Interviewer: The target is the RNA polymerase sigma factor SigM from Bacillota: MIAGLYRRYAPELVRYIRKYTEDQAAAEDIVQETFVRGMEHGSQLDMLEESQRRAWLYRTTKNICIDRARRAQAEPPWEGEAFQNDDLTKPMVMQLCEILEPQDRAMFWLRYFEDYTAAELGEMFGIPAATVRSRMLNARRRLQKYYPEIKR

The starting design is a 65-residue minibinder: QSEEGQRIKERLIRSLSSLRKNFSEEGFREAKREFKRNKSKLSPEQAAEILQNLLILIVYFLPPD

Computed backbone of the complex, before any changes:
Amino acid sequence: MIAGLYRRYAPELVRYIRKYTEDQAAAEDIVQETFVRGMEHGSQLDMLEESQRRAWLYRTTKNICIDRARRAQAEPPWEGEAFQNDDLTKPMVMQLCEILEPQDRAMFWLRYFEDYTAAELGEMFGIPAATVRSRMLNARRRLQKYYPEIKR
Amino acid sequence: QSEEGQRIKERLIRSLSSLRKNFSEEGFREAKREFKRNKSKLSPEQAAEILQNLLILIVYFLPPD
């Protein structure tokens, strides 16, 4: 599924972000990183309708571009890593939240671990921000029934 | 060293436990930042324990949007 999304959307994403980058290679690199994140969020993308997948791809591409602009100016928040534990964070959270419906699990991760706002998620998923907020409230309530097991 | 990972975990767990008693959104954001800054120094088991505590704060203590 992700390879099909790449073939369909990569050219338009590159065109979209190109004017915010120094050259074509930088734009292509940002779009490649977008699809790497798409693989990390694969089950979340599988749940979305096509228009929602497209919106997610555009938002993610823009956010990577913004992050790179910040890094070019800011000091690194960390330096040379002796080991990489951060690539396990998302799988662990997905396991802990597996009682959520897949779309709500995706939104939950983006809201609380990637720090997207309800408004940003509303644009991304094609729904009102208030609907995002009510779904996240529901997700938290469903996880509360699960949480005595998590606390152990 | 791996002792540093254990000390980081213990410090974060104490902070998260304190937030369960006296929650603040600023404290929650700071705990998330500290985890992100230090996660490369943590074993998978140490990271999982911190993540479970972060989820407890999100689910029970973070105010609704």

How does it sit?

Designer: Its third helix lays Leu51, Leu55, Ile58 and Val59 across a hydrophobic target surface that includes Met92, Leu96, Phe108, Phe113 and Leu143. Its tail backbone hydrogen-bonds to target Arg140, and its second helix offers Lys32 and Lys36 to target Asp115. All structures and binding outcomes here are predictions from modelled complexes, not measurements.

Interviewer: The first round makes F35H, Y60L and L62E. How does predicted affinity change?

Designer: It falls sharply, and no reliable pose emerges. Binder Phe35 only grazes the target, but Tyr60 hydrogen-bonds to the backbone of target Gln144, which a leucine side chain cannot do. Glutamate also puts charge where Leu62 meets target Tyr112. The start remains the running best.

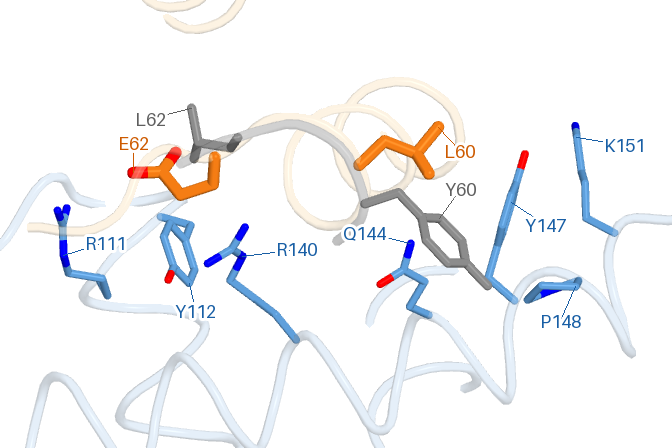
Y60L and L62E near target Tyr112, Arg140 and Gln144, with old side chains gray, new ones orange and target residues blue. Throughout, dashed lines are the polar contacts of just the one model drawn; the text goes by what most predictions agree on, which may be fewer bonds.

Interviewer: Is complex formation favoured or disfavoured by L55R with L62E?

Designer: Strongly disfavoured in the model, with no dependable pose. Binder Leu55 rests on target Leu96 and Phe108, where burying arginine's charge is probably costly, though Glu62 may share the blame.

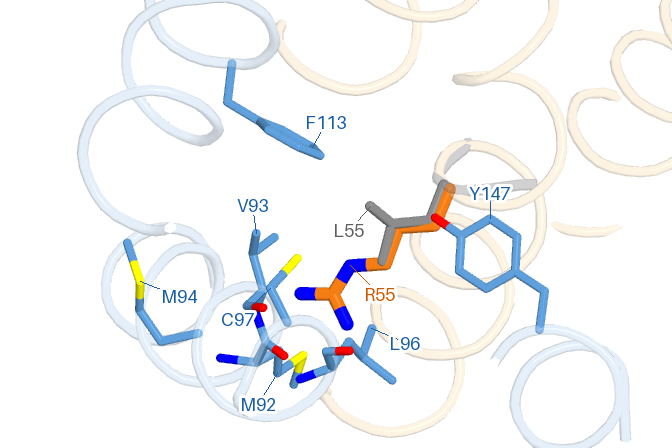
L55R overlaid on the earlier pose, near target Met92, Leu96 and Phe113.

Interviewer: I only have budget for improvements. Do S40L, V59D and Y60F together qualify?

Designer: They don't; predicted binding drops steeply and the placement is uncertain. Binder Ser40 hardly touches the target. Aspartate brings charge to Val59's spot against target Leu143, and phenylalanine lacks Tyr60's hydrogen-bonding hydroxyl. Either could hurt.

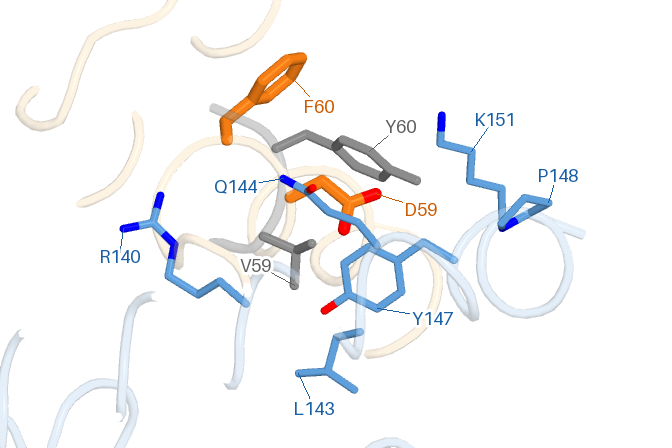
Y60F and V59D overlaid on the earlier pose, near target Leu143 and Gln144.

Interviewer: Rank S40Q, I58L and L62Y against the running best.

Designer: The running best is predicted to bind more strongly. Binder Leu58 keeps isoleucine's contacts with target Phe108, Tyr112 and Phe113, Tyr62 still meets target Tyr112, and Gln40 has no steady partner. Binder Lys36 loses its hydrogen bond to target Phe113, but otherwise the contacts explain little.

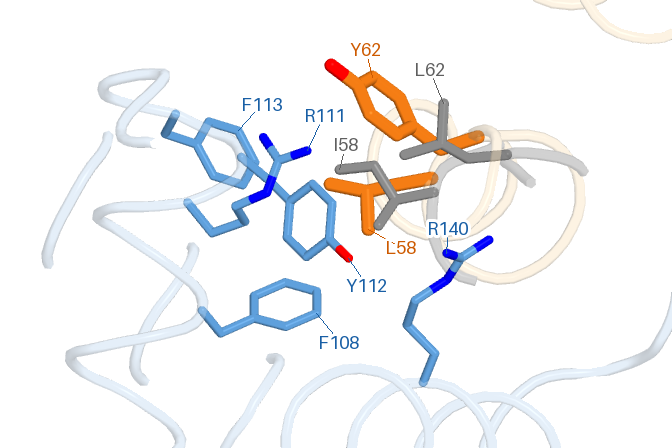
I58L and L62Y beside target Phe108, Tyr112 and Phe113.

Interviewer: Does L55K with D65T weaken the interaction?

Designer: Yes, severely in the prediction, leaving no trustworthy pose. Lysine again brings charge to the hydrophobic patch under binder position 55, while threonine cannot keep Asp65's salt bridge to target Arg111. Both are plausible causes.

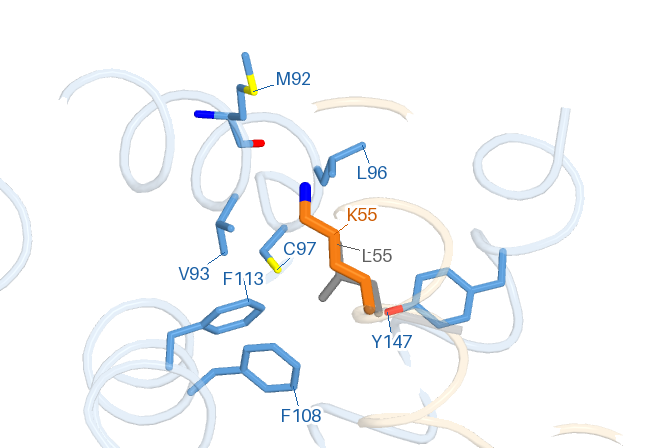
L55K overlaid on the earlier pose, near target Leu96 and Phe108.

Interviewer: Would R37N, K41T and L62Q be a step backward?

Designer: Yes, predicted binding worsens greatly. Binder positions 37 and 41 have no steady target contact before or after, and Gln62 keeps leucine's contacts with target Tyr112 and Arg140. The pose moves, but the contacts don't show why.

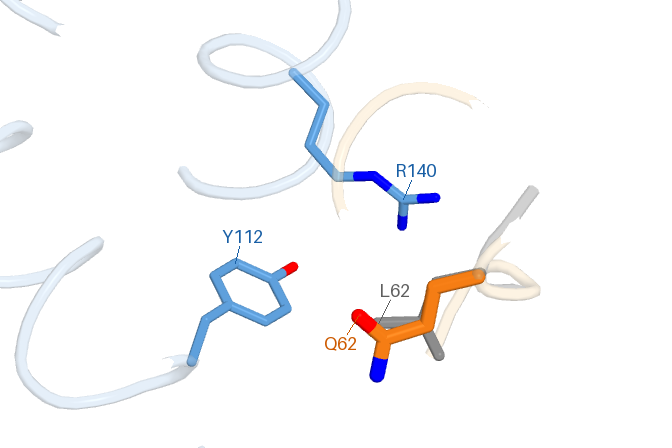
L62Q beside target Tyr112 and Arg140.

Interviewer: What do E4R and L55F do to predicted affinity?

Designer: It rises, and this becomes the running best. Binder Phe55 keeps leucine's contacts with target Leu96 and Phe108 and also reaches Leu143 and Tyr147. The larger ring probably fills the hydrophobic patch better. Position 4, in the binder's first helix, has no steady contact either way, though its contribution isn't tested separately.

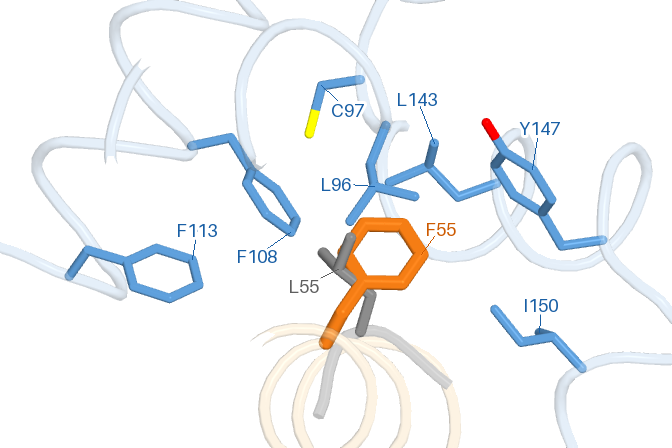
L55F among target Leu96, Phe108, Leu143 and Tyr147.

Interviewer: Do F55H and I56V favour complex formation?

Designer: The model strongly disfavours it. The pose shifts, and binder His55 leaves target Leu96, Phe108 and Leu143, touching Phe113 and Tyr147 instead. Val56 still meets target Ile150, as isoleucine does, so I suspect the smaller, more polar ring at 55.

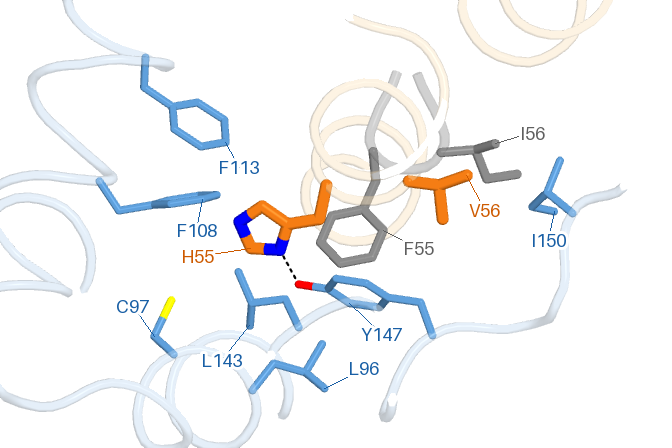
F55H and I56V near target Phe113, Tyr147 and Ile150.

Interviewer: Are V59Q, Y60W and L62R worth my budget?

Designer: No, predicted binding plunges, with no credible pose. Glutamine puts a polar group where binder Val59 meets target Leu143. Tyr60 in the running best hydrogen-bonds to the backbone of target Gln144 and Tyr147, which bulkier tryptophan may not manage. Arginine adds charge by target Tyr112. I can't separate these effects.

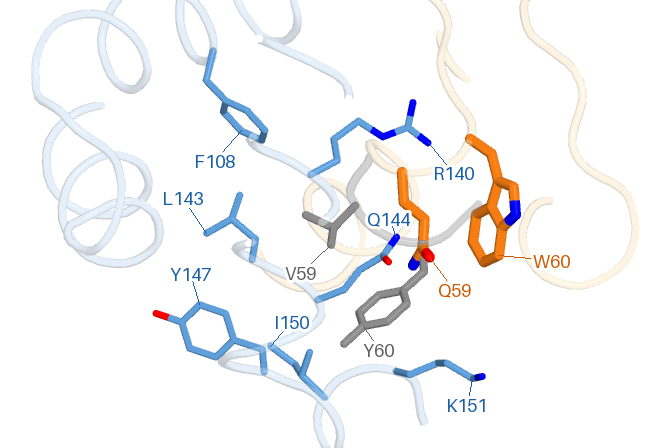
Y60W and V59Q overlaid on the earlier pose, near target Leu143, Gln144 and Tyr147.

Interviewer: Which binds more strongly, the running best or a variant with L54M and F55P?

Designer: The running best, by a wide predicted margin; the variant has no convincing placement. Proline removes binder Phe55's ring and probably disrupts the main binding helix. Methionine may also alter how neighbouring position 54 fits against target Phe113.

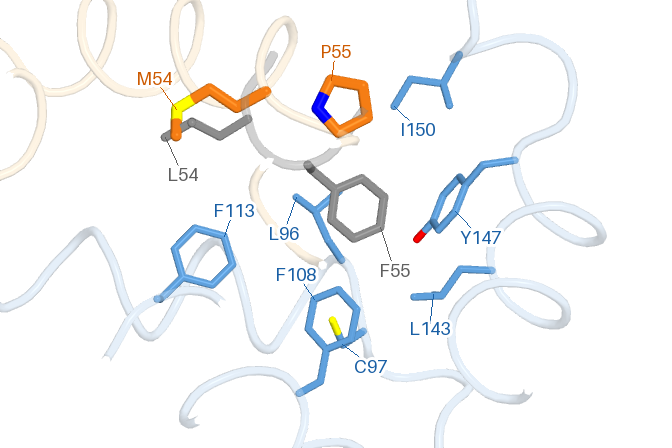
F55P and L54M overlaid on the earlier pose, near target Phe108 and Phe113.

Interviewer: Do R20W, F35M and Q52E loosen the interaction?

Designer: Yes, the modelled interaction weakens drastically and the pose is unresolved. In the running best, binder Arg20 hydrogen-bonds to the backbone of target Lys151 and Arg152, which tryptophan is unlikely to reproduce. Binder Phe35 and Gln52 make little or no contact, but changing them could affect the fold.

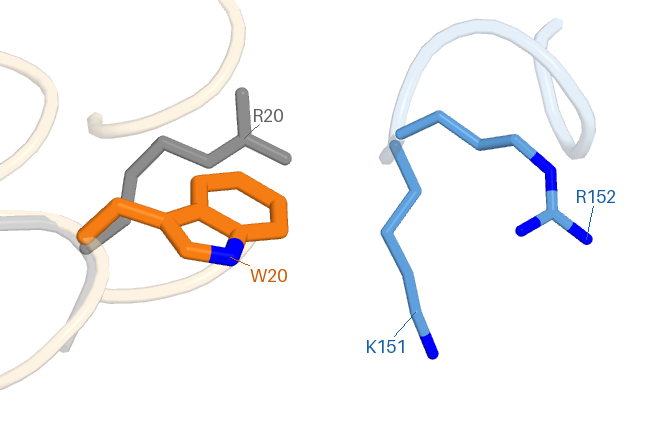
R20W overlaid on the earlier pose, near target Lys151 and Arg152.

Interviewer: Are K36Y, I56M and L62R a step backward?

Designer: More like standing still, by the prediction, so the running best stays. In a shifted pose, binder Tyr36 trades lysine's links to target Phe113 and Asp115 for contact with target Tyr20, and Met56 leaves target Ile150. Arg62 keeps leucine's contacts despite sitting near the like charge of target Arg111. A new hydrogen bond from binder Lys39 to target Thr89 may offset the losses.

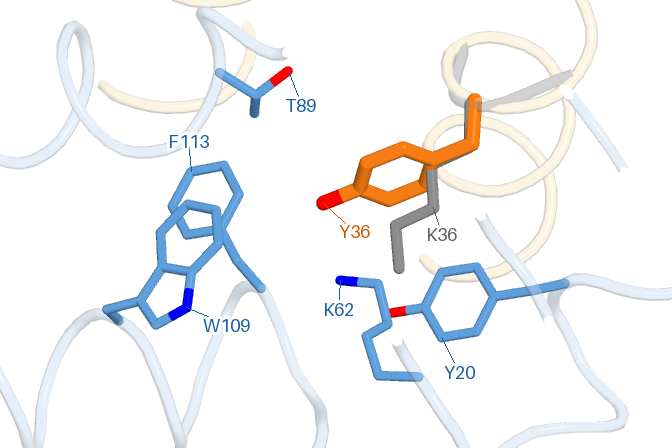
K36Y near target Tyr20 and Phe113, with the old binder overlaid on the new pose.

Interviewer: Describe the change in predicted affinity from L42I and F55H.

Designer: It falls a long way. Binder Ile42, in a loop, keeps the backbone hydrogen bond to target Asn85. His55 holds target Leu96 and Phe108 but loses Leu143 and Tyr147. Both histidine variants fare badly, suggesting that a ring here must also be hydrophobic.

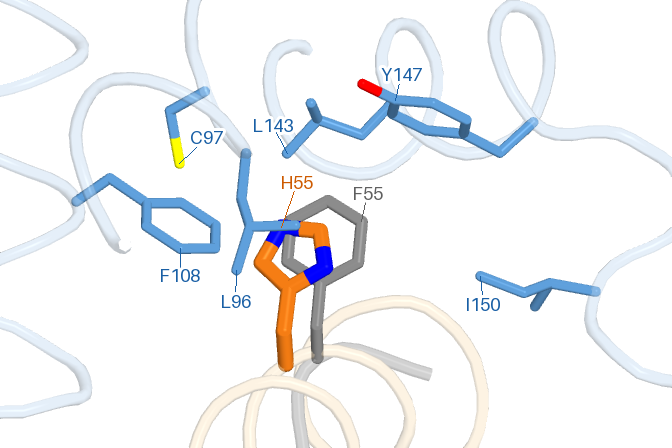
F55H among target Leu96, Phe108, Leu143 and Tyr147.

Interviewer: Is the complex favoured or disfavoured by F55V and I58V?

Designer: Disfavoured, in the prediction. The pose shifts, binder Val55 touches only target Phe113, and Val58 loses that same residue while keeping Phe108 and Tyr112. Both side chains stay hydrophobic but shrink, so they probably leave the surface underfilled.

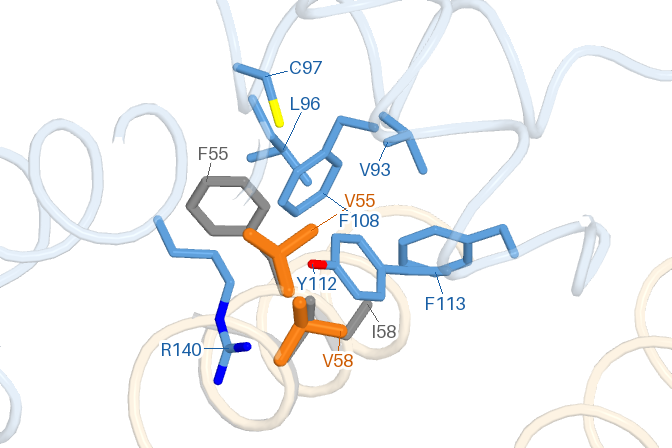
F55V and I58V near target Phe108, Tyr112 and Phe113, with the old binder overlaid on the new pose.

Interviewer: Does L42D with V59M qualify for my budget?

Designer: It doesn't; predicted binding goes far down, without a reliable pose. Aspartate adds negative charge to the binder loop at target Asn85, next to acidic Asp86 and Asp87. Methionine may be too long for Val59's place against target Leu143 and Gln144.

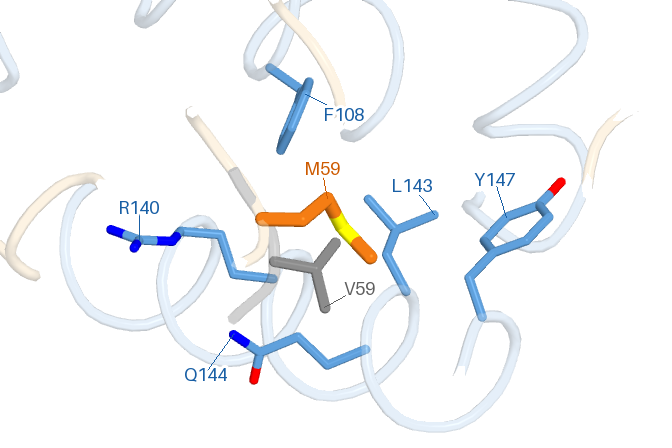
V59M beside target Leu143 and Gln144.

Interviewer: How do Q52H, I56L and Y60F together rank against the running best?

Designer: Far below it in predicted strength. The pose shifts, and all three new side chains meet target Tyr147, with His52 gaining a hydrogen bond there. But binder Leu56 loses target Ile150, while Phe60 loses Ile150, Lys151 and both of tyrosine's hydrogen bonds. The hydroxyl may help anchor this end of the helix.

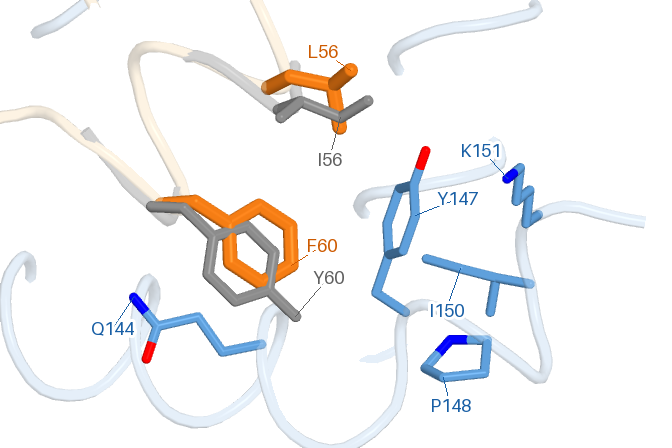
Y60F and I56L near target Gln144, Tyr147 and Ile150.

Interviewer: Do L51Y and D65P weaken the interaction?

Designer: Yes, they are predicted to. Binder Tyr51 leaves target Thr89 and Met92 for Pro91 and Phe113, and binder Phe55 loses target Phe108 and Tyr147, perhaps because tyrosine's bulk unseats the helix. Pro65 touches target Leu137 but gives up the salt bridge to Arg111.

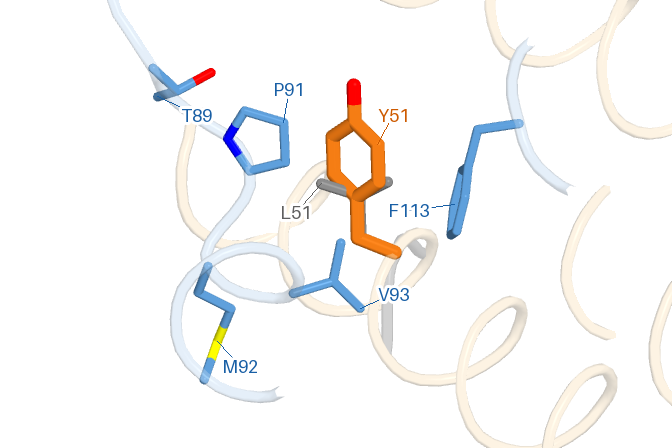
L51Y near target Thr89, Pro91, Met92 and Phe113.

Interviewer: Would K36I, R37Y and F55L set the binder back?

Designer: Yes, predicted binding worsens. Binder Ile36 loses lysine's polar links and only brushes target Phe113, while position 37 still has no steady partner. In the shifted pose, Leu55 touches target Cys97, Phe108 and Tyr147 but misses Leu96 and Leu143, consistent with phenylalanine fitting better.

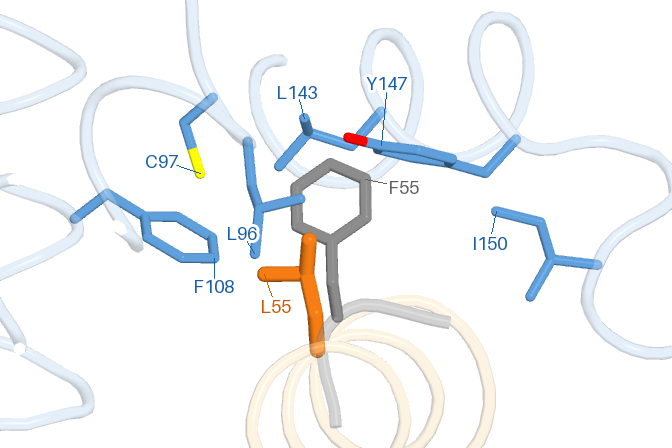
F55L among target Leu96, Cys97, Phe108 and Tyr147.

Interviewer: What happens to predicted affinity with K39Q, A47Q and L62M?

Designer: It rises, and all three are carried forward. Binder Gln39 trades lysine's contacts with target Asn85 and Asp86 for hydrogen bonds to Asp87 and Thr89. Gln47 hydrogen-bonds to the backbone of target Asp86 and Leu88, where alanine has no steady contact. Met62 keeps leucine's contacts, and binder Lys36 swaps target Phe113 and Asp115 for a salt bridge to Asp87. The amides plausibly secure this polar edge, though no edit is isolated.

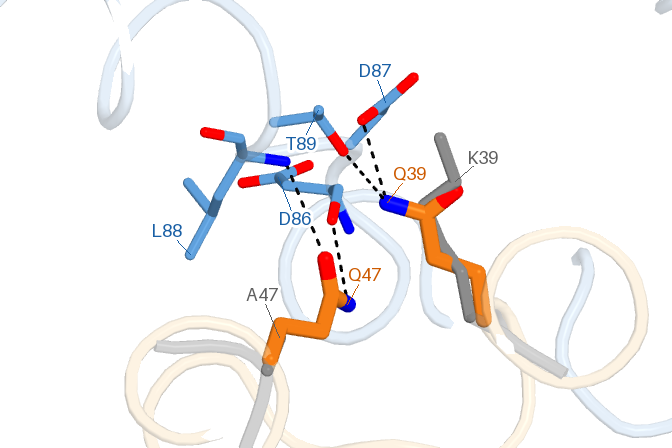
K39Q and A47Q near target Asp86, Asp87, Leu88 and Thr89, with the old binder overlaid on the new pose.

Interviewer: Which design is best overall?

Designer: That one, carrying E4R, K39Q, A47Q, L55F and L62M, is predicted to bind far better than the start, with a confidently modelled interface: QSERGQRIKERLIRSLSSLRKNFSEEGFREAKREFKRNQSKLSPEQQAEILQNLFILIVYFMPPD

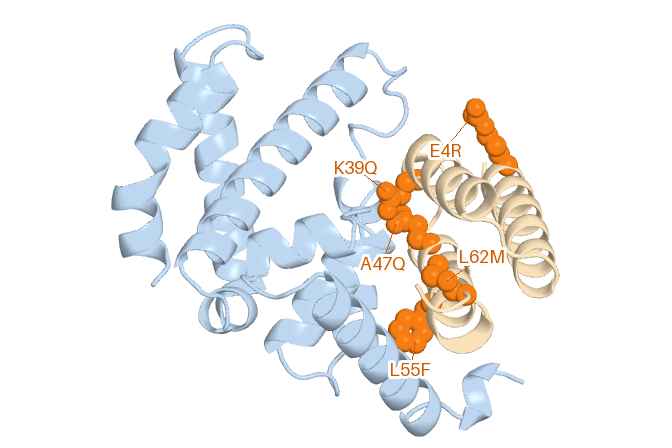
The final complex, with the target pale blue, the binder pale orange and side chains that differ from the start as orange spheres.

Interviewer: What does this target want from a binder?

Designer: The predictions favour a helix with well-fitted hydrophobic side chains. Binder Phe55 spans target Leu96, Phe108, Leu143 and Tyr147, flanked by Leu51 on target Met92, Ile58 on the aromatic cluster and compact Val59 on target Leu143.

Around that core, they favour hydrogen bonds and paired charges: binder Tyr60 to the backbone of target Gln144 and Tyr147, glutamines at 39 and 47 along target Asp86 to Thr89, Lys32 with target Asp115, and Asp65 with target Arg111. The tail backbone holds target Arg140, and leucine or methionine suits binder position 62, though a variant with arginine there breaks even.

They argue against charge, histidine, proline or a small side chain at binder position 55, extra bulk at 51, and replacing Val59 or Tyr60. Because every round combines edits, these preferences are inferences, best supported at position 55.